The target is a polymer-forming cytoskeletal protein from unclassified Acidobacteriota.

Target sequence: MLFRKRTQNPEGPPASVPLPDEDAVVLPPGSGRTVIGTHTRIRGTLTGEGSIVVRGAVEGGIAIGGGLTVTASGTVQAEVEAESVALAGEARGSLRATSRVILSPSGLFEGEMATPILEVHPGSVLKGRTRVAGVPAVRGRGLSH

Starting antibody Fv, with each chain numbered sequentially: VH: QVQLQESGPGLVKPSETLSLTCTVSGFSIKSAFLHWVRQAPGKGLEWLGVIMPGIGTDYNTPFTSRLTISVDTSKNQFSLKLSSVTAADTAVYYCARSRLQALDHWGQGTLVTVSS VL: EIVLTQSPDFQSVTPKEKVTITCRASQSISSKLHWYQQKPDQSPKLLIKHASTLESGIPSRFSGSGSGTDFTLTINSLEAEDAATYYCQQSRRFLATFGQGTKLEIK

This is the structural model for those sequences.
Amino acid sequence: MLFRKRTQNPEGPPASVPLPDEDAVVLPPGSGRTVIGTHTRIRGTLTGEGSIVVRGAVEGGIAIGGGLTVTASGTVQAEVEAESVALAGEARGSLRATSRVILSPSGLFEGEMATPILEVHPGSVLKGRTRVAGVPAVRGRGLSH
Amino acid sequence: QVQLQESGPGLVKPSETLSLTCTVSGFSIKSAFLHWVRQAPGKGLEWLGVIMPGIGTDYNTPFTSRLTISVDTSKNQFSLKLSSVTAADTAVYYCARSRLQALDHWGQGTLVTVSS
Amino acid sequence: EIVLTQSPDFQSVTPKEKVTITCRASQSISSKLHWYQQKPDQSPKLLIKHASTLESGIPSRFSGSGSGTDFTLTINSLEAEDAATYYCQQSRRFLATFGQGTKLEIK
Repeated sequence: MLFRKRTQNPEGPPASVPLPDEDAVVLPPGSGRTVIGTHTRIRGTLTGEGSIVVRGAVEGGIAIGGGLTVTASGTVQAEVEAESVALAGEARGSLRATSRVILSPSGLFEGEMATPILEVHPGSVLKGRTRVAGVPAVRGRGLSH
Repeated sequence: QVQLQESGPGLVKPSETLSLTCTVSGFSIKSAFLHWVRQAPGKGLEWLGVIMPGIGTDYNTPFTSRLTISVDTSKNQFSLKLSSVTAADTAVYYCARSRLQALDHWGQGTLVTVSS
Repeated sequence: EIVLTQSPDFQSVTPKEKVTITCRASQSISSKLHWYQQKPDQSPKLLIKHASTLESGIPSRFSGSGSGTDFTLTINSLEAEDAATYYCQQSRRFLATFGQGTKLEIK
């Protein structure tokens, strides 16, 4: 997974110390998995080719090659691109999954979503616009697929 | 290391179909959003369209009747077909990848000339 | 359709000057605006994403600002290698369009 850092001047002094309050997690190459712990809040963009489990909070962007799991304690307010998304916590913004999205009974999503497969379990909340399953390209204006 | 590389014929006759392939490496094509962009000689950048594997395609309005973008995930390739070409379609064609809709990696480009 | 208009079309600049390029969208695009640099005979390179976020590996003399309809790319102390054409690109709702470009040349 690619490591994303915020620009410029952290207020902290030493070169070896991570940025003060928006630490990006460096993942190993390939299909590695990153866990954002319950007490961790990230503002910025997380990128990479592996998977992420969010138990804490992420605000900004997520662009990964693997799966995103948002646990019941987790919150995401972001633009999300992933292969798959499993949502047991709360997500707001936009969500594009190239394989599938699963909304668990405790899950909440509000915003725009696009995915070929959507599983919605009883108890979940889905608000906003959703595009499920690719439709062949339509000769017309640019927002049709 | 992320790489994209365009390939295909450099010369196409008017009224025929322009066909290009982009081969990618260093990222999972199955979860990537993949674009074609062109640039006529001495002109600016013109976005053609995007393919979002599994989700679908979107095309720039002027090209919706002539343009097809497709992906072959098993070959790490995606392709462009532009039918009924004219001299106005002469351009350098770029493939590119986006993350969160910013085009962060580009191929080197390939010139396609439409001429008899 | 969203139209992006850049200003100026062309600017001749002196090294170490502060340079400002603007991009105006015909309707609000929030912060869905990205900046690219294209040197002669090269592919475009992403500089700034989402209006103000500097892409990794891009020198800190580049910065972006704005939201809604009015956006600015700033080069704080121009270097000779910054002679290039600069494009803005919007990305609202899966669509992309580019501005017409701004060419910077060294005096």

All structures and binding effects described here are computed, and only experiments could confirm them.

## Variant 1

VL Arg92Ser/Arg93Asn replaces two arginines in CDR-L3. The first has no steady target contact, while the second forms a salt bridge with target Glu112 but lies near target Arg129, a like charge.

The variant scores above the start and becomes the incumbent, the design that is edited next. Neither new residue makes a steady contact, and the pose shifts, separating VL Lys32 from target Glu79. Relief of charge repulsion may outweigh the lost salt bridges.

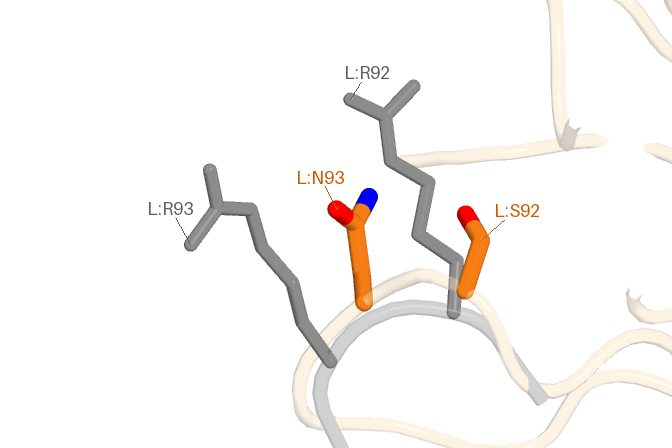
VL Arg92Ser/Arg93Asn with the old binder laid onto the new pose, old side chains in gray and new in orange; target residues, blue elsewhere, are too distant to draw. Here and below, any dashes link polar atoms that lie close in one sampled model; the text follows the consensus of the predictions, so the two can differ.

## Variant 2

VH Ile55His/Thr57Glu/Leu100Tyr alters CDR-H2 and CDR-H3. VH Ile55 rests on target Arg96, Ala97 and Thr98, and VH Thr57 has no steady partner. VH Leu100 lies across target strand residues, including Ala63 and Glu81.

These changes are predicted to be very harmful, and no reliable pose emerges. Two aliphatic contacts give way to more polar rings, which may fit poorly, although the added glutamate could also contribute.

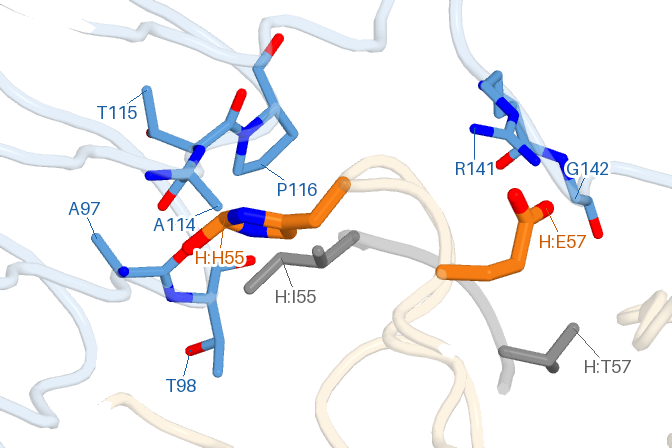
VH Ile55His/Thr57Glu with target residues including Ala97, Thr98, Ala114 and Pro116.

## Variant 3

In VH Phe33Tyr/Tyr59Ser, the CDR-H1 phenylalanine being replaced packs against target Glu81 and Arg96. The CDR-H2 tyrosine has no lasting target contact.

The pair scores far below the incumbent, and the antibody cannot be placed with confidence. An extra hydroxyl at VH 33 might be hard to accommodate, or VH Tyr59 might support its own loop.

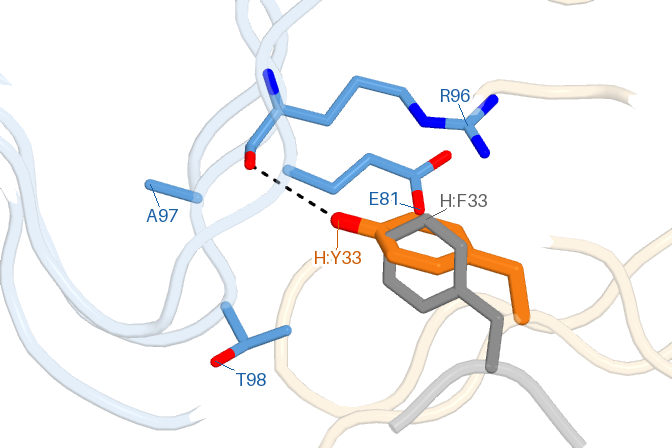
VH Phe33Tyr with target Glu81, Arg96, Ala97 and Thr98.

## Variant 4

VH Phe33Pro is combined with VL Phe94Tyr. The VH ring touches target Glu81 and Arg96, whereas the VL ring, in CDR-L3, has no steady contact.

The combination is predicted to be harmful. In a shifted pose, VL Tyr94 reaches target Arg96, but VH Pro33 keeps only target Glu81, and VH Ile55 also leaves the arginine. The tyrosine's gain apparently fails to cover these losses.

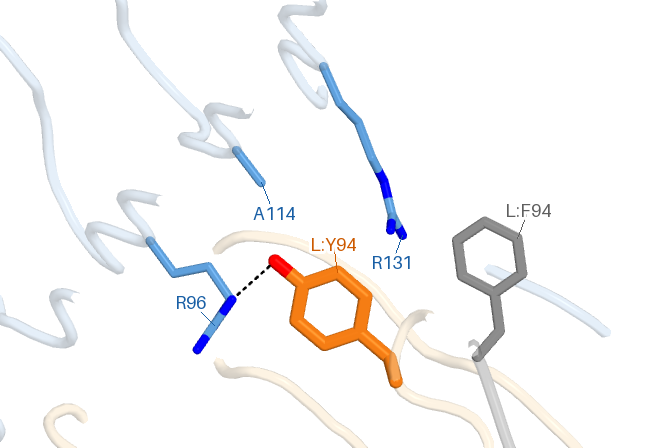
VL Phe94Tyr with target Arg96, Ala114 and Arg131.

## Variant 5

VH Phe33Asp/Gly54Gln/Ile55Thr makes three positions more polar. VH Phe33 and VH Ile55 both lean on target Arg96, while VH Gly54 only grazes target Thr98, Pro116 and Ala133.

This variant scores above the incumbent and replaces it. VH Asp33 forms a salt bridge with target Arg96, VH Thr55 hydrogen bonds to the same arginine, and VH Gln54 stays peripheral. As the pose moves, VH Asp58 pairs with target Arg131, though CDR-H1 loses hydrogen bonds to target Gly65 and Thr98. Matching carboxylates to arginines is a plausible source of the gain.

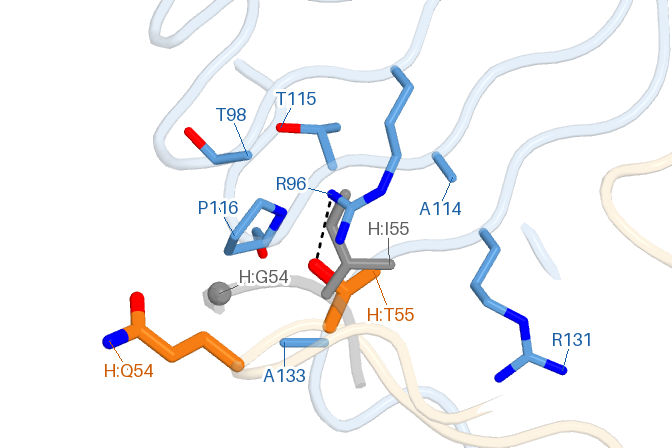
VH Gly54Gln/Ile55Thr with target residues including Arg96, Ala114, Thr115 and Arg131.

## Variant 6

Next comes VH Lys30Asp/Asp33Ser/Asp58Asn. The CDR-H1 lysine scarcely reaches target Thr98, and the aspartates pair with target Arg96 and Arg131, respectively.

The result falls far below the incumbent, with no dependable pose. Serine and asparagine can hydrogen bond but carry no charge, so lost attraction to the arginines is a likely cause. A new acid at VH 30 does not appear to compensate.

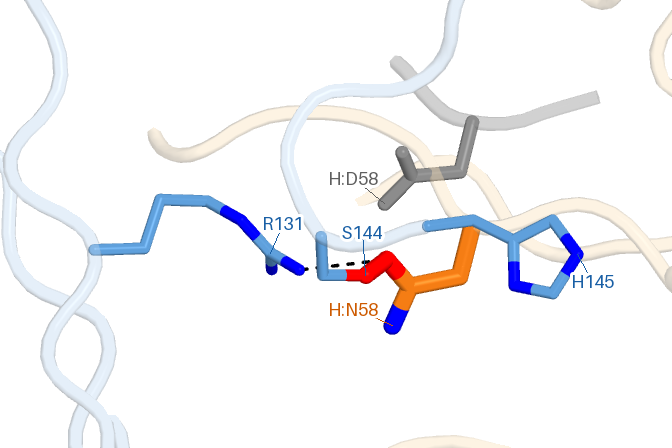
VH Asp58Asn with target Arg131, Ser144 and His145.

## Variant 7

VH Ser31Arg/Gln54Gly/Thr55Ile adds a charge to CDR-H1 and returns two CDR-H2 residues to their starting identities. VH Ser31 and VH Gln54 only brush the target, while VH Thr55 hydrogen bonds to target Arg96.

The set is predicted to be helpful and is carried forward. VH Arg31 forms a salt bridge with target Glu49, and VH Ile55 packs among target Arg96, Ala114, Thr115, Pro116 and Arg131. The adjusted pose also lets the VH Pro53 backbone hydrogen bond to target Arg96. Both the new charge pair and the nonpolar packing may contribute, but their effects cannot be separated.

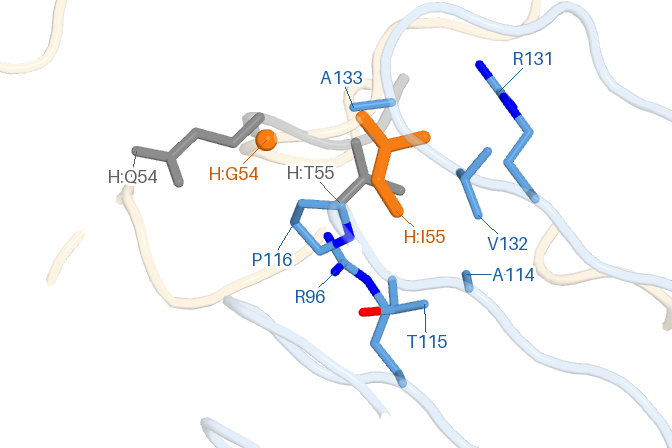
VH Gln54Gly/Thr55Ile with target residues including Arg96, Ala114, Pro116 and Arg131.

## Variant 8

VH Asp33Asn/Ser98Arg/Arg99Lys changes the acidic partner of target Arg96, along with two CDR-H3 residues that lightly touch target Glu81.

It scores far below the incumbent. VH Asn33 hardly meets target Arg96, and the new CDR-H3 residues stay marginal. The pose shifts, and VL Lys32 loses the salt bridge it had regained with target Glu79. Because asparagine resembles aspartate in shape, the missing charge is a natural suspect.

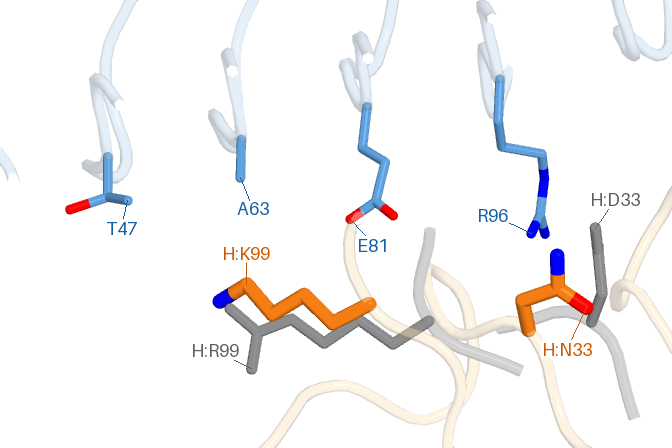
VH Asp33Asn/Arg99Lys with target Thr47, Ala63, Glu81 and Arg96.

## Variant 9

VH Pro53Asn/Gly56Gln/Asp58Leu lies wholly in CDR-H2. The proline's backbone hydrogen bonds to target Arg96, the glycine skims target Arg131, and the aspartate forms a salt bridge with that second arginine.

The predicted effect is very harmful, even though each new residue finds a contact, with target Thr98, Ala133 and Arg131, respectively. VH Ile55 slips off target Ala114, Thr115 and Pro116, and VH Asp33 ends up near the like charge of target Glu81. The new contacts seem a poor exchange for the loop's former seating.

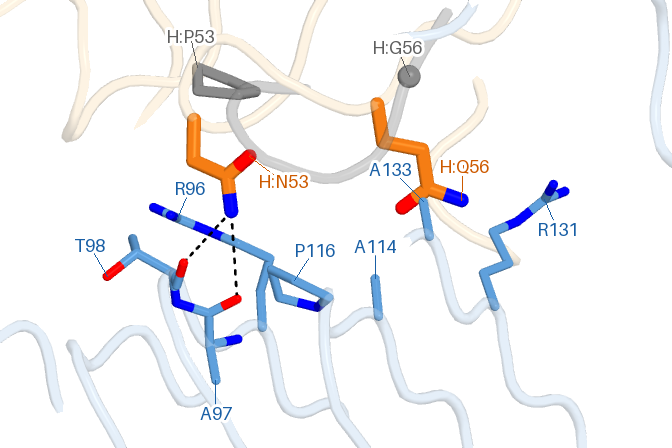
VH Pro53Asn/Gly56Gln with target residues including Arg96, Thr98, Arg131 and Ala133.

## Variant 10

VH Asp58Phe accompanies VL Phe94Leu. The aspartate pairs with target Arg131, and in the incumbent's present pose VL Phe94 covers target Ser94, Glu112, Met113 and Ala114.

Together they score far below the incumbent. VH Phe58 packs against target Arg131 and Gly142, VL Leu94 no longer reaches target Ser94, and VL Lys32 loses a salt bridge with target Glu112 as the pose moves. Lost charge pairing and reduced coverage may both matter.

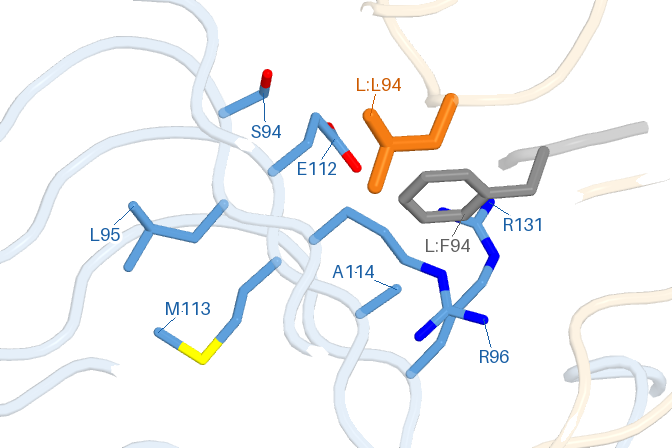
VL Phe94Leu with target residues including Ser94, Glu112, Met113 and Ala114.

## Variant 11

Here VH Asp33Glu joins VL His50Arg/Phe94Asn. VH Asp33 pairs with target Arg96, VL His50 in CDR-L2 rests against target Glu79, and VL Phe94 lies over the strand around target Met113.

The changes are predicted to be strongly harmful and leave the pose uncertain. Glutamate keeps the charge but may be too long for this spot, while asparagine gives up a broad nonpolar face. No contacts are available to settle the cause.

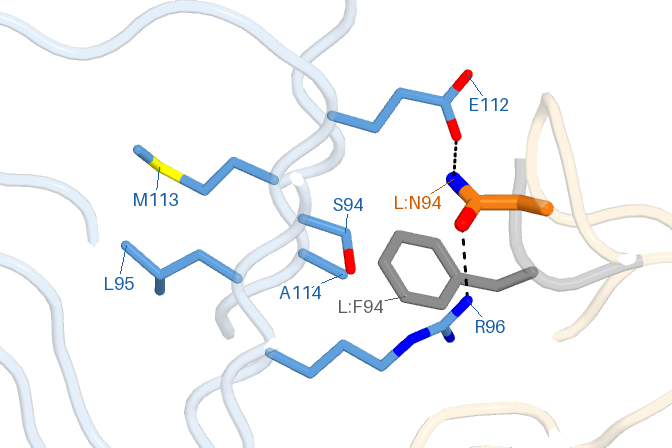
VL Phe94Asn with target Ser94 to Arg96 and Glu112 to Ala114.

## Variant 12

VH Arg31Lys/Asp58Tyr/Gln101Arg touches all three VH loops. The old residues form salt bridges with target Glu49 and Arg131 and a hydrogen bond with target Ser94, respectively.

This combination is predicted to be harmless, scoring about level with the incumbent, which stays. VH Lys31 misses target Glu49, and VH Tyr58 packs against target Arg131. VH Arg101 takes over the salt bridges to target Glu79 and Glu112 from VL Lys32. Gains and losses may roughly cancel, since a new bond can simply displace an existing one.

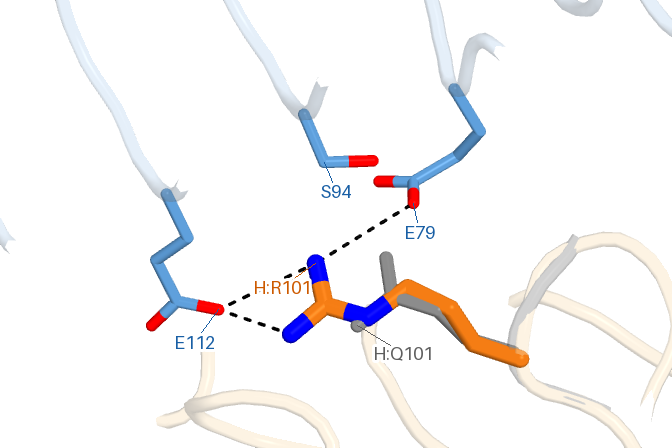
VH Gln101Arg with target Glu79, Ser94 and Glu112.

## Variant 13

VH Asp33Thr/Ser98Val is paired with VL Phe94Leu. The aspartate engages target Arg96, the serine just reaches target Glu81, and the phenylalanine spans target Ser94 and Glu112 to Ala114.

The variant scores far below the incumbent and has no trustworthy pose. It repeats two features of earlier losses, a neutral residue in place of VH Asp33 and a leucine at VL 94, and either could be responsible.

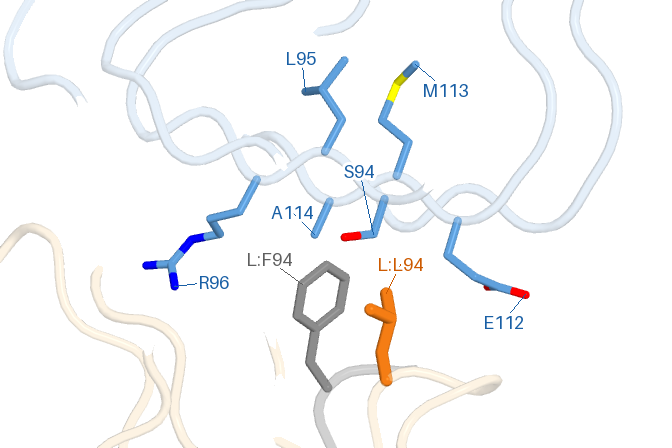
VL Phe94Leu with target Ser94 to Arg96 and Glu112 to Ala114.

## Variant 14

VH Pro53Gly and VL Asn93Arg replace residues whose backbones hydrogen bond to target Arg96 and Glu112, respectively. VL Asn93 also lies against target Arg129.

The pair is predicted to be very harmful, with no convincing placement on the target. Glycine may loosen CDR-H2, and the arginine probably restores the repulsion with target Arg129 suspected in the starting design.

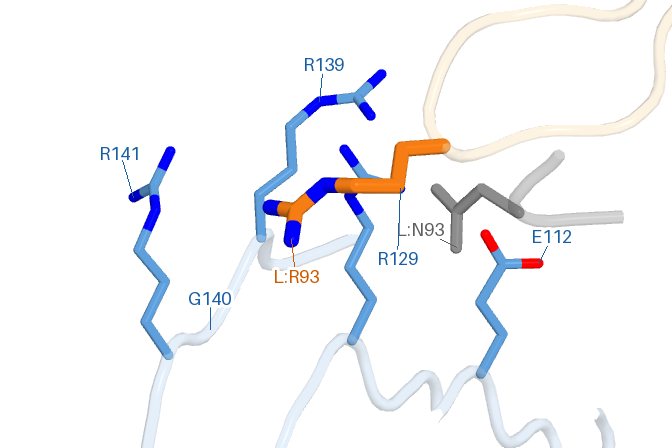
VL Asn93Arg laid onto the incumbent's pose, with target residues including Glu112 and Arg129.

## Variant 15

VH Arg31Thr/Gln101Asn comes with VL Asn93Tyr. VH Arg31 pairs with target Glu49, VH Gln101 hydrogen bonds to target Ser94, and VL Asn93 contacts target Glu112 and Arg129.

This one scores below the incumbent. VL Tyr93 keeps the backbone hydrogen bond and packs broadly around target Leu95 and Met113. However, both shortened VH residues lose their bonds, and the shifted pose parts VL Lys32 from target Glu79. The added packing seems insufficient to replace those polar interactions.

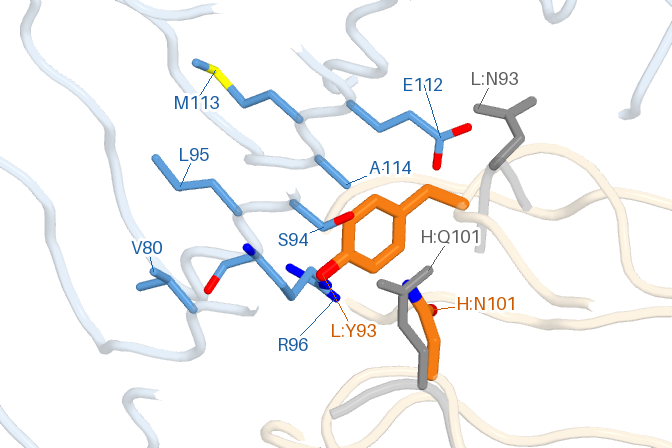
VL Asn93Tyr and VH Gln101Asn with target residues including Ser94, Leu95, Glu112 and Met113.

## Variant 16

VH Gln101Arg now appears with VL Ser92Gly. The glutamine hydrogen bonds to target Ser94, and the serine to target Glu112 and Arg129.

The changes are predicted to be highly harmful, and the pose is unresolved. Since VH Arg101 is tolerated in variant 12, suspicion falls on losing the serine. That earlier variant has other changes too, so the comparison is only suggestive.

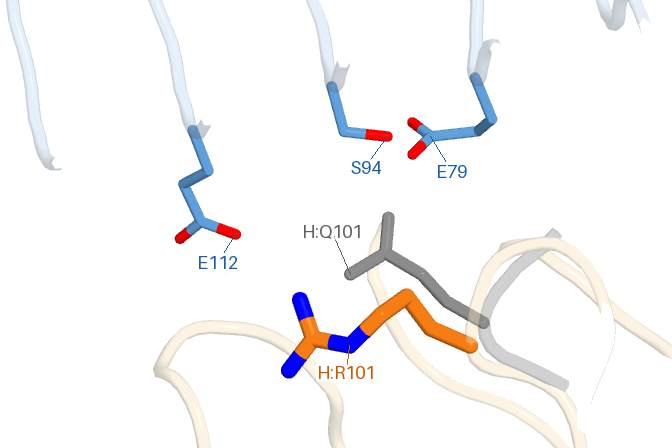
VH Gln101Arg laid onto the incumbent's pose, with target Glu79, Ser94 and Glu112.

## Variant 17

VH Gly54Leu/Asp58Phe is combined with VL Phe94Ile. The glycine sits at the edge of target Pro116 and Ala133, the aspartate pairs with target Arg131, and the VL ring covers the patch around target Met113.

The variant scores far below the incumbent, without a reliable pose. It resembles variant 10 in removing both a salt bridge and the VL ring, and leucine may additionally strain the CDR-H2 turn.

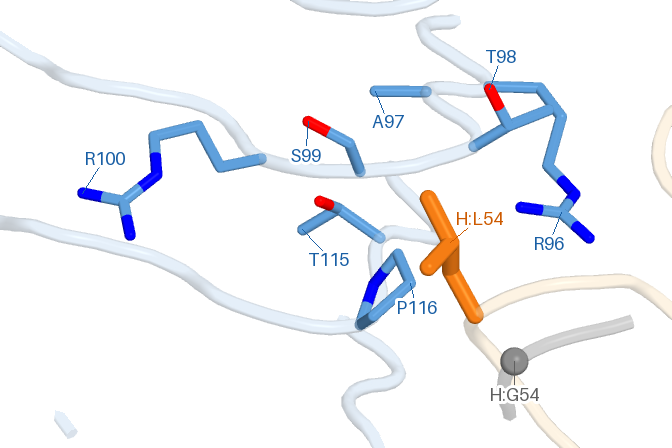
VH Gly54Leu laid onto the incumbent's pose, with target residues including Arg96, Thr98 and Pro116.

## The best design and what the target favors

Variant 7 is the best design and scores far above the start, with a confidently predicted interface. Its net changes are VH Ser31Arg/Phe33Asp and VL Arg92Ser/Arg93Asn.

Final sequence: VH: QVQLQESGPGLVKPSETLSLTCTVSGFSIKRADLHWVRQAPGKGLEWLGVIMPGIGTDYNTPFTSRLTISVDTSKNQFSLKLSSVTAADTAVYYCARSRLQALDHWGQGTLVTVSS VL: EIVLTQSPDFQSVTPKEKVTITCRASQSISSKLHWYQQKPDQSPKLLIKHASTLESGIPSRFSGSGSGTDFTLTINSLEAEDAATYYCQQSSNFLATFGQGTKLEIK

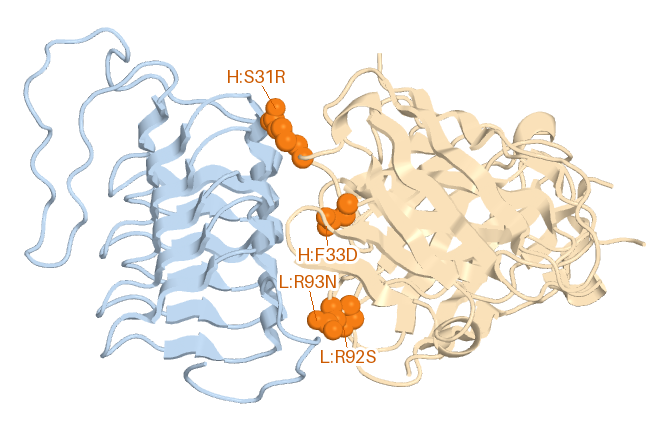
The final complex, with the target in pale blue, the binder in pale orange and side chains that differ from the start as orange spheres.

The predictions favor charges matched locally to this mixed surface. Aspartate at VH 33 meets target Arg96, and every variant that replaces it scores far lower, though always alongside other changes. VH Arg31 pairs with target Glu49, VH Asp58 with target Arg131, and VL Lys32 with target Glu79 and Glu112. These latter pairs look more negotiable, since variant 12 trades them for other contacts at about no cost.

For packing, the predictions favor isoleucine at VH 55 near target Ala114 and Pro116, leucine at VH 100 across target Ala63 and Glu81, and phenylalanine at VL 94 over target Ser94 and Met113. VH Met52 and VH Pro53 help enclose target Arg96, while small, neutral polar residues at VL 92 and 93 suit the neighboring opposite charges of target Glu112 and Arg129.

The predictions argue against placing a positive charge beside target Arg129, neutralizing or lengthening VH Asp33, removing the ring of VH Pro53 or VL Phe94, and adding packing at the expense of established polar bonds.